Nanobody design against a DUF3489 domain-containing protein from Pseudomonadota

Target sequence: ASPNRETKHDKVLAMLRSKQGATIAAMMKTTGWQQHSVRGFLTGVVRKRLKLDLTSEKPGKDRIYRIKVTRPLAAKT

Starting nanobody, numbered sequentially along the chain: QVQLVESGGGLVQAGGSLRLSCAASGFTFPILAMRWYRQAPGKEREWVAAITWSGGFPYYADSVKGRFTISRDNAKNTVYLQMNSLKPEDTAVYYCNVIVVRDGGGLDDYWGQGTQVTVSA

Structure prediction before any mutation:
């Protein structure tokens, strides 16, 4: 069977898991989505449907969003 | 046609273990995540665990952390729930759920029929 294709939604999740996190502008650039669609995904999908621990902070000009990840248990020895 | 096939439920004594499986087939759209929910008689359906499809990152409800482990096999489009240290309060019908990304970016949910898990004292 063919492997599942990476989507724009998957790319946003990867950005949110990274140490740097993601700004709204960066997520818009990566996906081509309008701001409201990015914000809707963060609130409606990431936080509400997937139950991920979405946080944000504003260390400078731009707000940076992140999700806290549980380390994959079986992936490494 | 989209199908979710759940298996692995049954009767087990408290302290025991079960492994649930859910295989997804017939999808024309990419999978974003697969989730487990459960519903005990007279109660609302309750989220248990989720795993993102890309990257395979697991997430758990507090009530099951440390006892349950969600995992996946991308090649088979299958998610697993390893349930250890089972308690009578884990008794429920367990439902598999998949979230897919439609054309245009919208999301759809699909649900399995459920598999009964019964934990006796």
């Amino acid at each position: 069977a063919s492997p599942n294709r990476e989507t724009k939604h998957d790319k946003v999740l990867a950005m949110l898991r990274s140490k740097q996190g993601a700004t709204i502008a960066a997520m818009m650039k990566t996906t081509g989505w309008q701001q409201h669609s990015v914000r809707g995904f963060l609130t409606g999908v990431v936080r509400k449907r997937l139950k991920l621990d979405l946080t944000s902070e504003k260390p400078g000009k731009d707000r940076i969003y992140r999700i806290k990840v549980t380390r994959p248990l079986a992936a490494k020895t | 046609q989209v199908q979710l096939v759940e298996s692995g439920g049954g009767l087990v004594q408290a302290g025991g273990s079960l492994r649930l499986s859910c295989a997804a087939s017939g999808f024309t759209f990419p999978i974003l995540a697969m989730r487990w929910y459960r519903q005990a008689p007279g109660k609302e359906r309750e989220w248990v665990a989720a795993i993102t499809w890309s990257g395979g990152f697991p997430y758990y409800a507090d009530s099951v952390k440390g006892r349950f482990t969600i995992s996946r096999d991308n090649a088979k489009n299958t998610v697993y729930l390893q349930m250890n240290s089972l308690k009578p309060e884990d008794t429920a019908v367990y439902y598999c759920n998949v979230i897919v990304v439609r054309d245009g970016g919208g999301l759809d949910d699909y649900w399995g029929q459920g598999t009964q898990v019964t934990v006796s004292a």

All structures and outcomes here are model predictions, and experiments might show different effects on binding.

1. Y59D+L107W came out behind the starting design in the prediction. In CDR2, Y59 had rested on the target's L52, which the short, charged aspartate only grazed. In CDR3, tryptophan met the same target residues as leucine, V45 and R49. The nanobody shifted and G105 lost its backbone hydrogen bond to the target's H9. Neither mutation was kept.

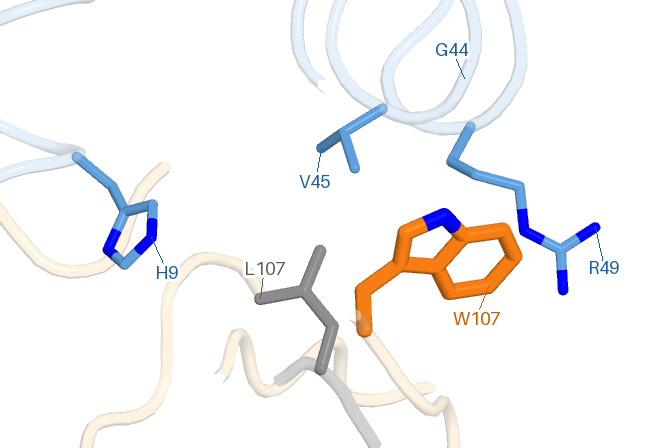
L107W near the target's H9, V45 and R49, with the old side chain gray, the new one orange and target residues blue. Throughout, dashed lines are the polar contacts of just the one model drawn; the text follows the consensus of the predictions, so the two can differ.

2. S54R+F57M, both in CDR2, came out far ahead in the prediction and became the running best. Serine had simply lain against the target's D10. Arginine reached E6 as well and hydrogen-bonded to the backbone of N4, plausibly a good match for this acidic patch. The flexible methionine kept phenylalanine's contact with the target's R17 but exchanged V69 and P72 for L52 and I67. Either mutation could have driven the gain.

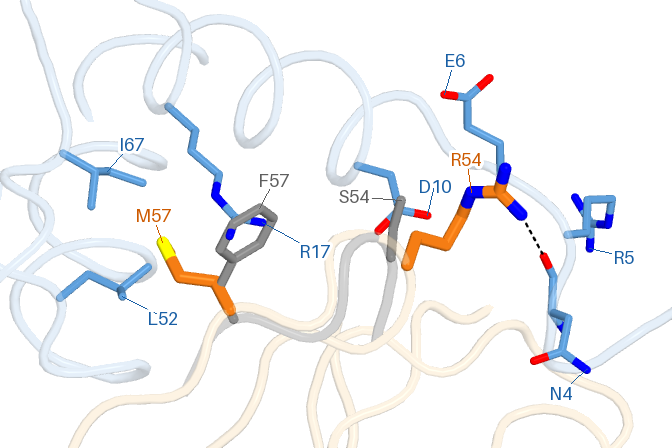
S54R+F57M with the target's N4, E6, D10, R17, L52 and I67.

3. T52W+L107V moved ahead in the prediction, and both were carried forward. In CDR2, threonine had scarcely reached the target's L13, whereas tryptophan covered D10, L13 and A14 and hydrogen-bonded to D10. The large ring probably filled unused space along this helix. Valine at 107 stayed on the target's V45 but left R49.

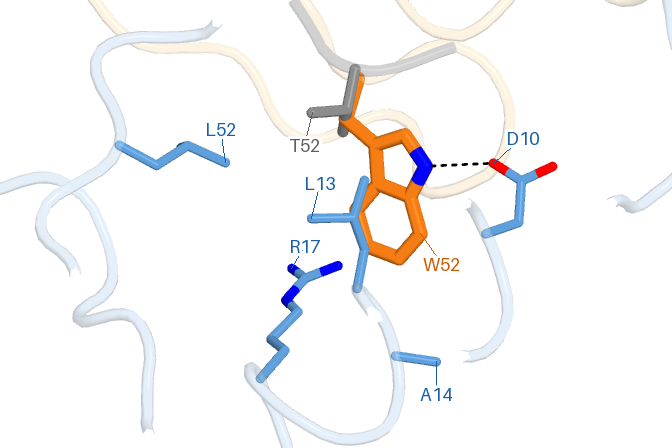
T52W with the target's D10, L13 and A14.

4. W52F+M57D came out level with the running best and was not adopted. Phenylalanine gave up the hydrogen bond to the target's D10 and settled on L13, L50 and L52. Aspartate lost methionine's contact with the target's R17, despite their opposite charges. The new hydrophobic packing may have offset these losses.

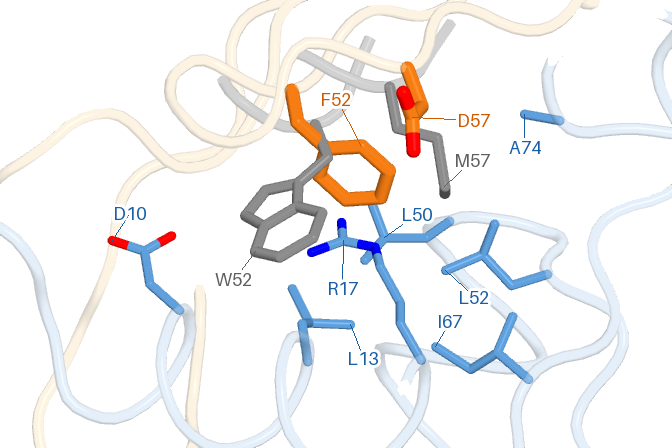
W52F+M57D with the target's D10, L13, R17, L50 and L52.

5. M57Y+G104S made no real difference to the prediction, so the running best stood. Tyrosine lay against the target's R17, as methionine had, and added L52. In CDR3, G104 had only brushed the target's W33 and S37, and serine found no stable partner.

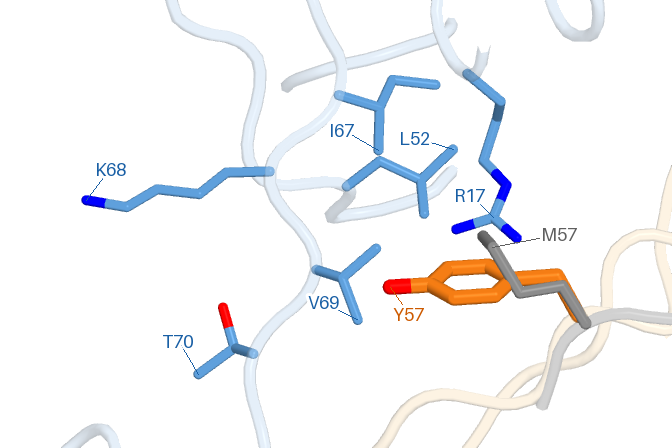
M57Y with the target's R17, L52 and I67.

6. A33Q+R102S fell far behind in the prediction and was dropped. A33 in CDR1 had sat just within reach of the target's L50, and glutamine made no lasting contact. In CDR3, serine lost R102's backbone hydrogen bond to the target's H9. The nanobody moved, separating its W47 from the target's K51 and its W52 from D10.

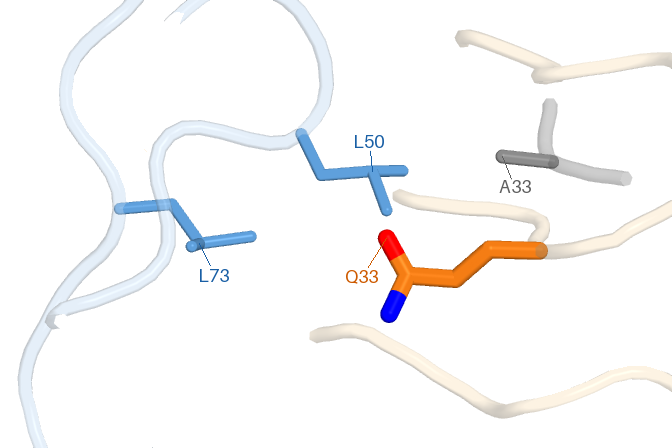
A33Q with the target's L50 and L73.

7. With F29K+R35Y, both in CDR1, the design came out far behind the running best. F29 had skimmed the target's P3, and lysine held nothing steadily. R35 had hydrogen-bonded to the backbone of the target's R49, despite their like charges, while tyrosine bonded to and leaned on L50 instead. The nanobody's W47 and W52 lost packing, so the ring may have disturbed the wider fit.

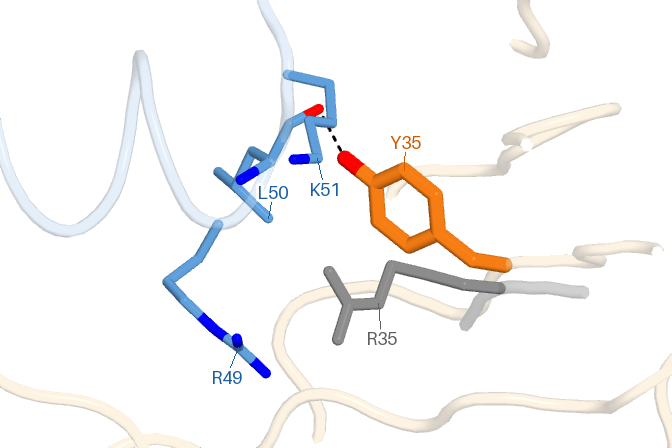
R35Y with the target's R49, L50 and K51.

8. R54M+R102S also finished far behind, and the model could not place the nanobody reliably. R54 had hydrogen-bonded to the backbone of the target's N4 and R5 and lain against D10. Methionine lacks the charge and donor groups for that role. However, R102S had also been part of the setback in step 6, so the loss cannot be assigned to position 54 alone.

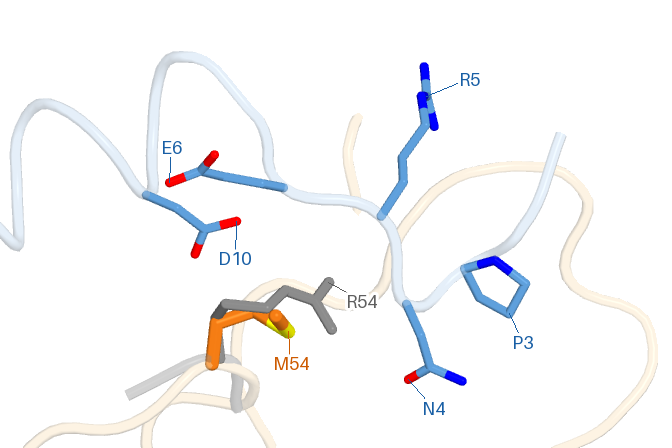
R54M laid onto the earlier design's pose, with the target's N4, R5, E6 and D10.

9. P30R+I31R put the design far behind in the prediction, with no dependable binding position. In CDR1, P30 had nestled against the target's P3, R5 and T7, while I31 lay on P3 and shared a backbone hydrogen bond with it. Two long, positive side chains probably suited this snug site near the target's R5 poorly.

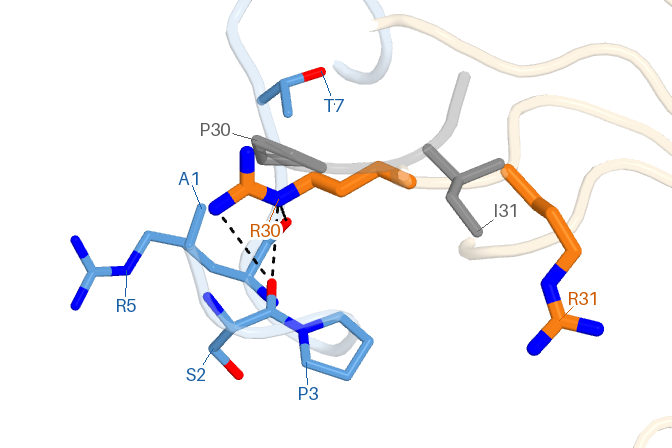
P30R+I31R with the target's P3, R5 and T7.

10. F27R+G104L came out about even with the running best and was set aside. In CDR1, arginine made fuller contact with the target's P3 than phenylalanine had, although the nanobody's I31 lost its backbone bond there. Leucine, like glycine, stayed at the fringe of the target's W33 and S37.

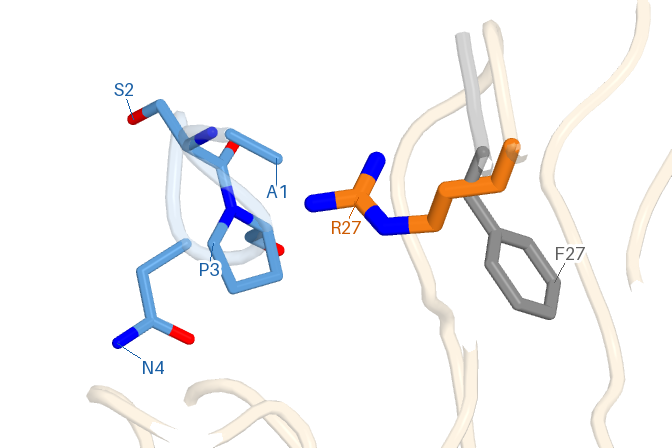
F27R with the target's S2, P3 and N4.

11. F29Y+G106Y landed far behind, and the predicted placement was too uncertain to read contacts from. F29 had been marginal at the target's P3, but G106 in CDR3 had made a backbone hydrogen bond to H9. Replacing glycine with a bulky ring may have crowded or reshaped the loop, though the mutations were not tested separately.

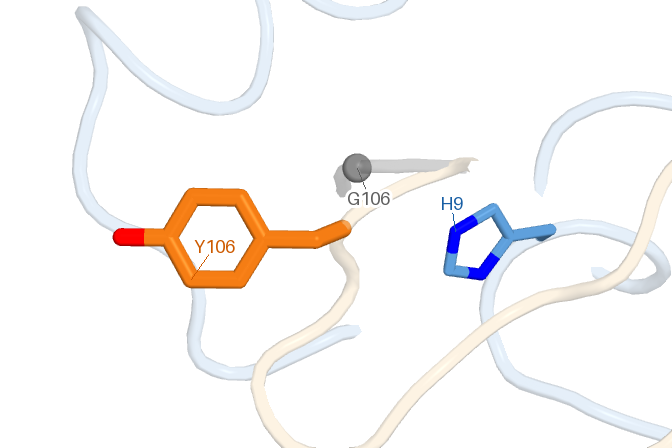
G106Y laid onto the earlier design's pose, with the target's H9.

12. Y59V+G105P came out ahead in the prediction and became the running best. Valine gave up tyrosine's hydrogen bond to the backbone of the target's L50 and most of its contact with L50, K51 and L52. In CDR3, proline turned glycine's glancing contacts into packing on the target's W33 and S37 and a backbone hydrogen bond to H9, perhaps by stiffening the loop. The nanobody's G55 also gained a backbone bond to the target's R17, and M57 regained L52 and I67.

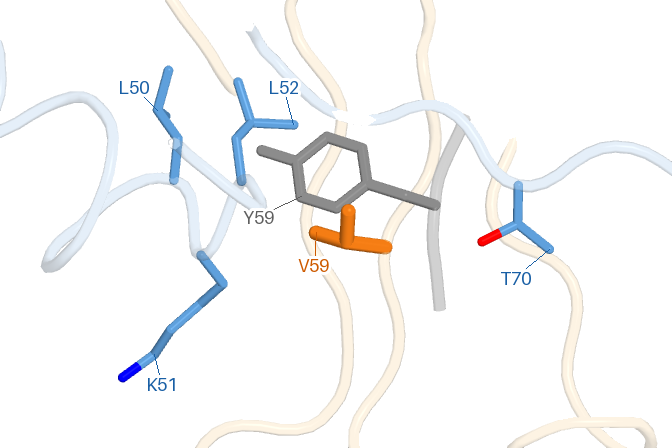
Y59V with the target's L50, K51 and L52.

13. P30S+A33E came out far behind the new running best. Serine replaced proline's packing on the target's R5 and T7 with contact at P3 and a hydrogen bond to R5's backbone. Glutamate pressed on the target's L50 and formed a salt bridge with R71. These gains came with a shifted pose, in which the nanobody's W47 left the target's K51 and its W52 left D10.

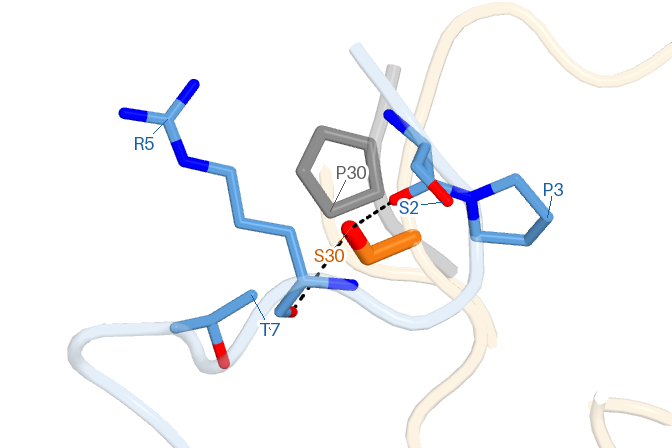
P30S with the target's P3, R5 and T7.

14. I99Q+G106P, both in CDR3, trailed far behind in the prediction. Isoleucine had rested against the target's R49, which the polar glutamine hardly reached. Proline, like glycine in this design, only grazed the target's H9, but may have strained the loop next to P105. A new salt bridge between the nanobody's D109 and the target's R49 did not compensate.

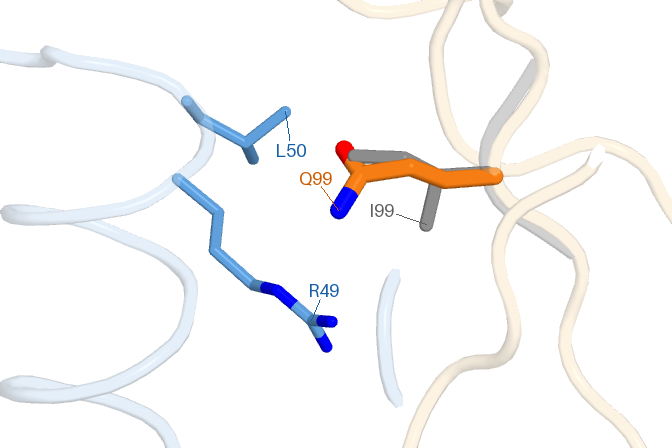
I99Q with the target's R49 and L50.

15. A33L+R54K ended far behind the running best. Leucine did no more than alanine at the target's L50. Lysine kept arginine's hydrogen bond to the backbone of the target's N4 but lost the D10 salt bridge and the E6 contact. The pose shifted as in steps 6 and 13, again breaking contacts made by the nanobody's W47 and W52. All three steps enlarged A33, suggesting that this position needs to stay small.

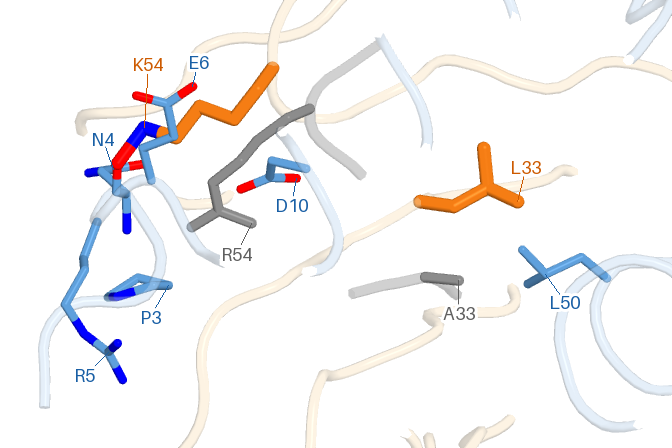
A33L+R54K with the target's N4, E6, D10 and L50.

16. F29L+G55L came out behind in the prediction. Position 29 remained peripheral to the target's P3. In CDR2, leucine lay against the target's R17 in place of glycine's backbone hydrogen bond, and the nanobody's W52 lost packing on D10 and A14. Glycine may let this loop sit closer to the helix.

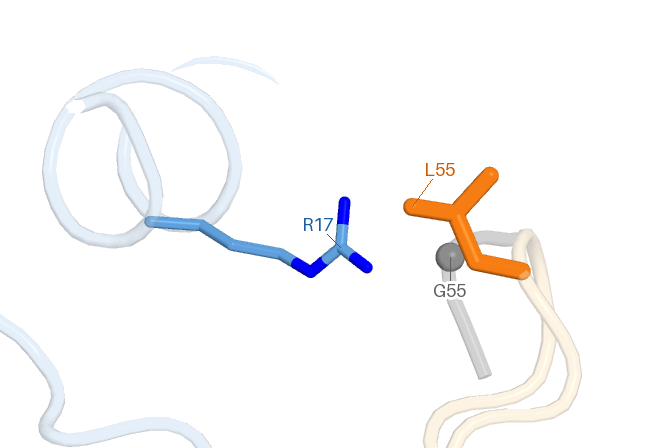
G55L with the target's R17.

17. T28Y+V107L left the prediction essentially unchanged and was not kept. Position 28 in CDR1 hardly met the target's N-terminus with either side chain. Leucine held on to the target's V45 and traded R49 for H9. Since restoring leucine had no evident cost, T52W was probably the main contributor in step 3.

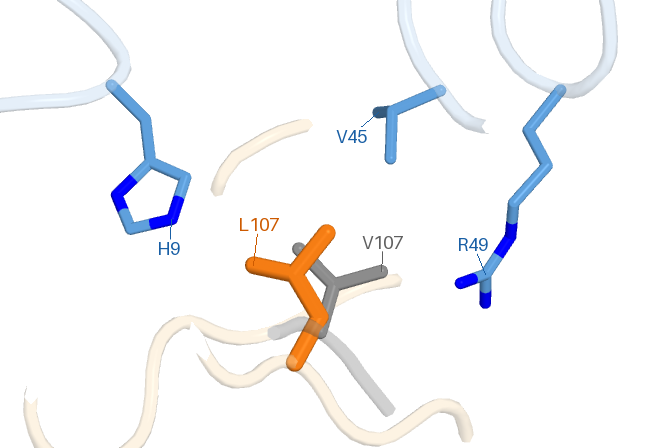
V107L with the target's H9, V45 and R49.

18. F27Y+L32T, both in CDR1, fell behind the running best. Tyrosine sat more firmly on the target's P3, and threonine replaced leucine's packing on H9 with a hydrogen bond. The nanobody's R54 lost its salt bridge to the target's D10, but that had also happened in step 17 without penalty. Reduced hydrophobic cover at H9 is a possible explanation.

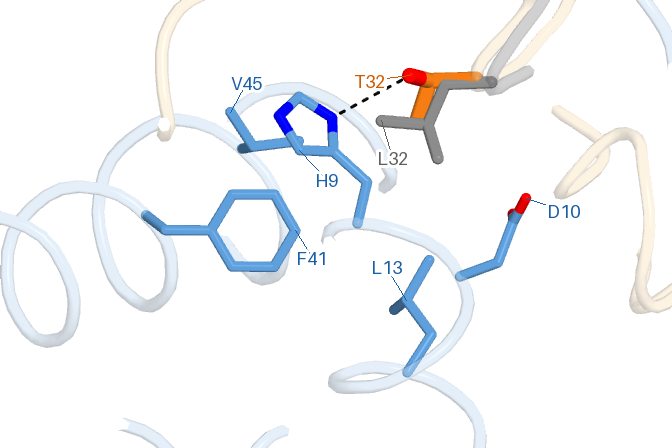
L32T with the target's H9, D10 and L13.

19. R35K+G104Y came out behind in the prediction and was discarded. Lysine preserved arginine's hydrogen bond to the backbone of the target's R49 but placed its positive charge near that residue, and the nanobody's I99 lost its packing there. Tyrosine leaned on the target's W33, which glycine had only skirted. Position 104 had tolerated other side chains, so R35K is a plausible but unproven cause.

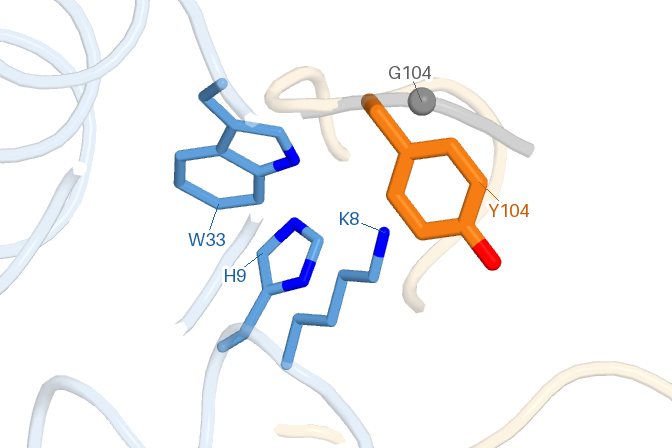
G104Y with the target's K8, H9 and W33.

The best design overall was that of step 12, carrying T52W+S54R+F57M+Y59V+G105P+L107V. It came out far ahead of the start in the prediction, with a confidently modelled interface.

Final sequence: QVQLVESGGGLVQAGGSLRLSCAASGFTFPILAMRWYRQAPGKEREWVAAIWWRGGMPVYADSVKGRFTISRDNAKNTVYLQMNSLKPEDTAVYYCNVIVVRDGPGVDDYWGQGTQVTVSA

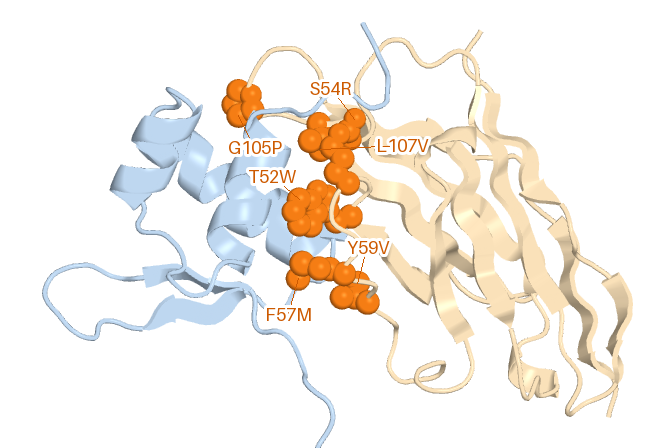
The final complex, with the target pale blue, the nanobody pale orange and side chains that differ from the start as orange spheres.

The predictions favor a nanobody that grips the target's N-terminal loop and the helix running from H9 to R17. In CDR2, they favor an aromatic residue at 52 against the target's L13, arginine at 54 for N4, E6 and D10, and glycine at 55 beside R17. Position 57 is more permissive. In CDR1, they favor compact, nonpolar P30, I31 and L32 against the target's P3 to H9, and a small residue at 33.

On the other side of the interface, the predictions favor R35 and I99 at the target's R49, framework W47 on K51, and valine or leucine at 107 on V45. Proline at 105, which arrived together with valine at 59, suits the target's H9, W33 and S37, with R102 and G106 best retained. Changes to avoid include enlarging nanobody positions 33 or 106, placing arginines at 30 and 31, and adding contacts at the expense of the overall pose. Because mutations came in pairs, these single-position preferences remain inferences.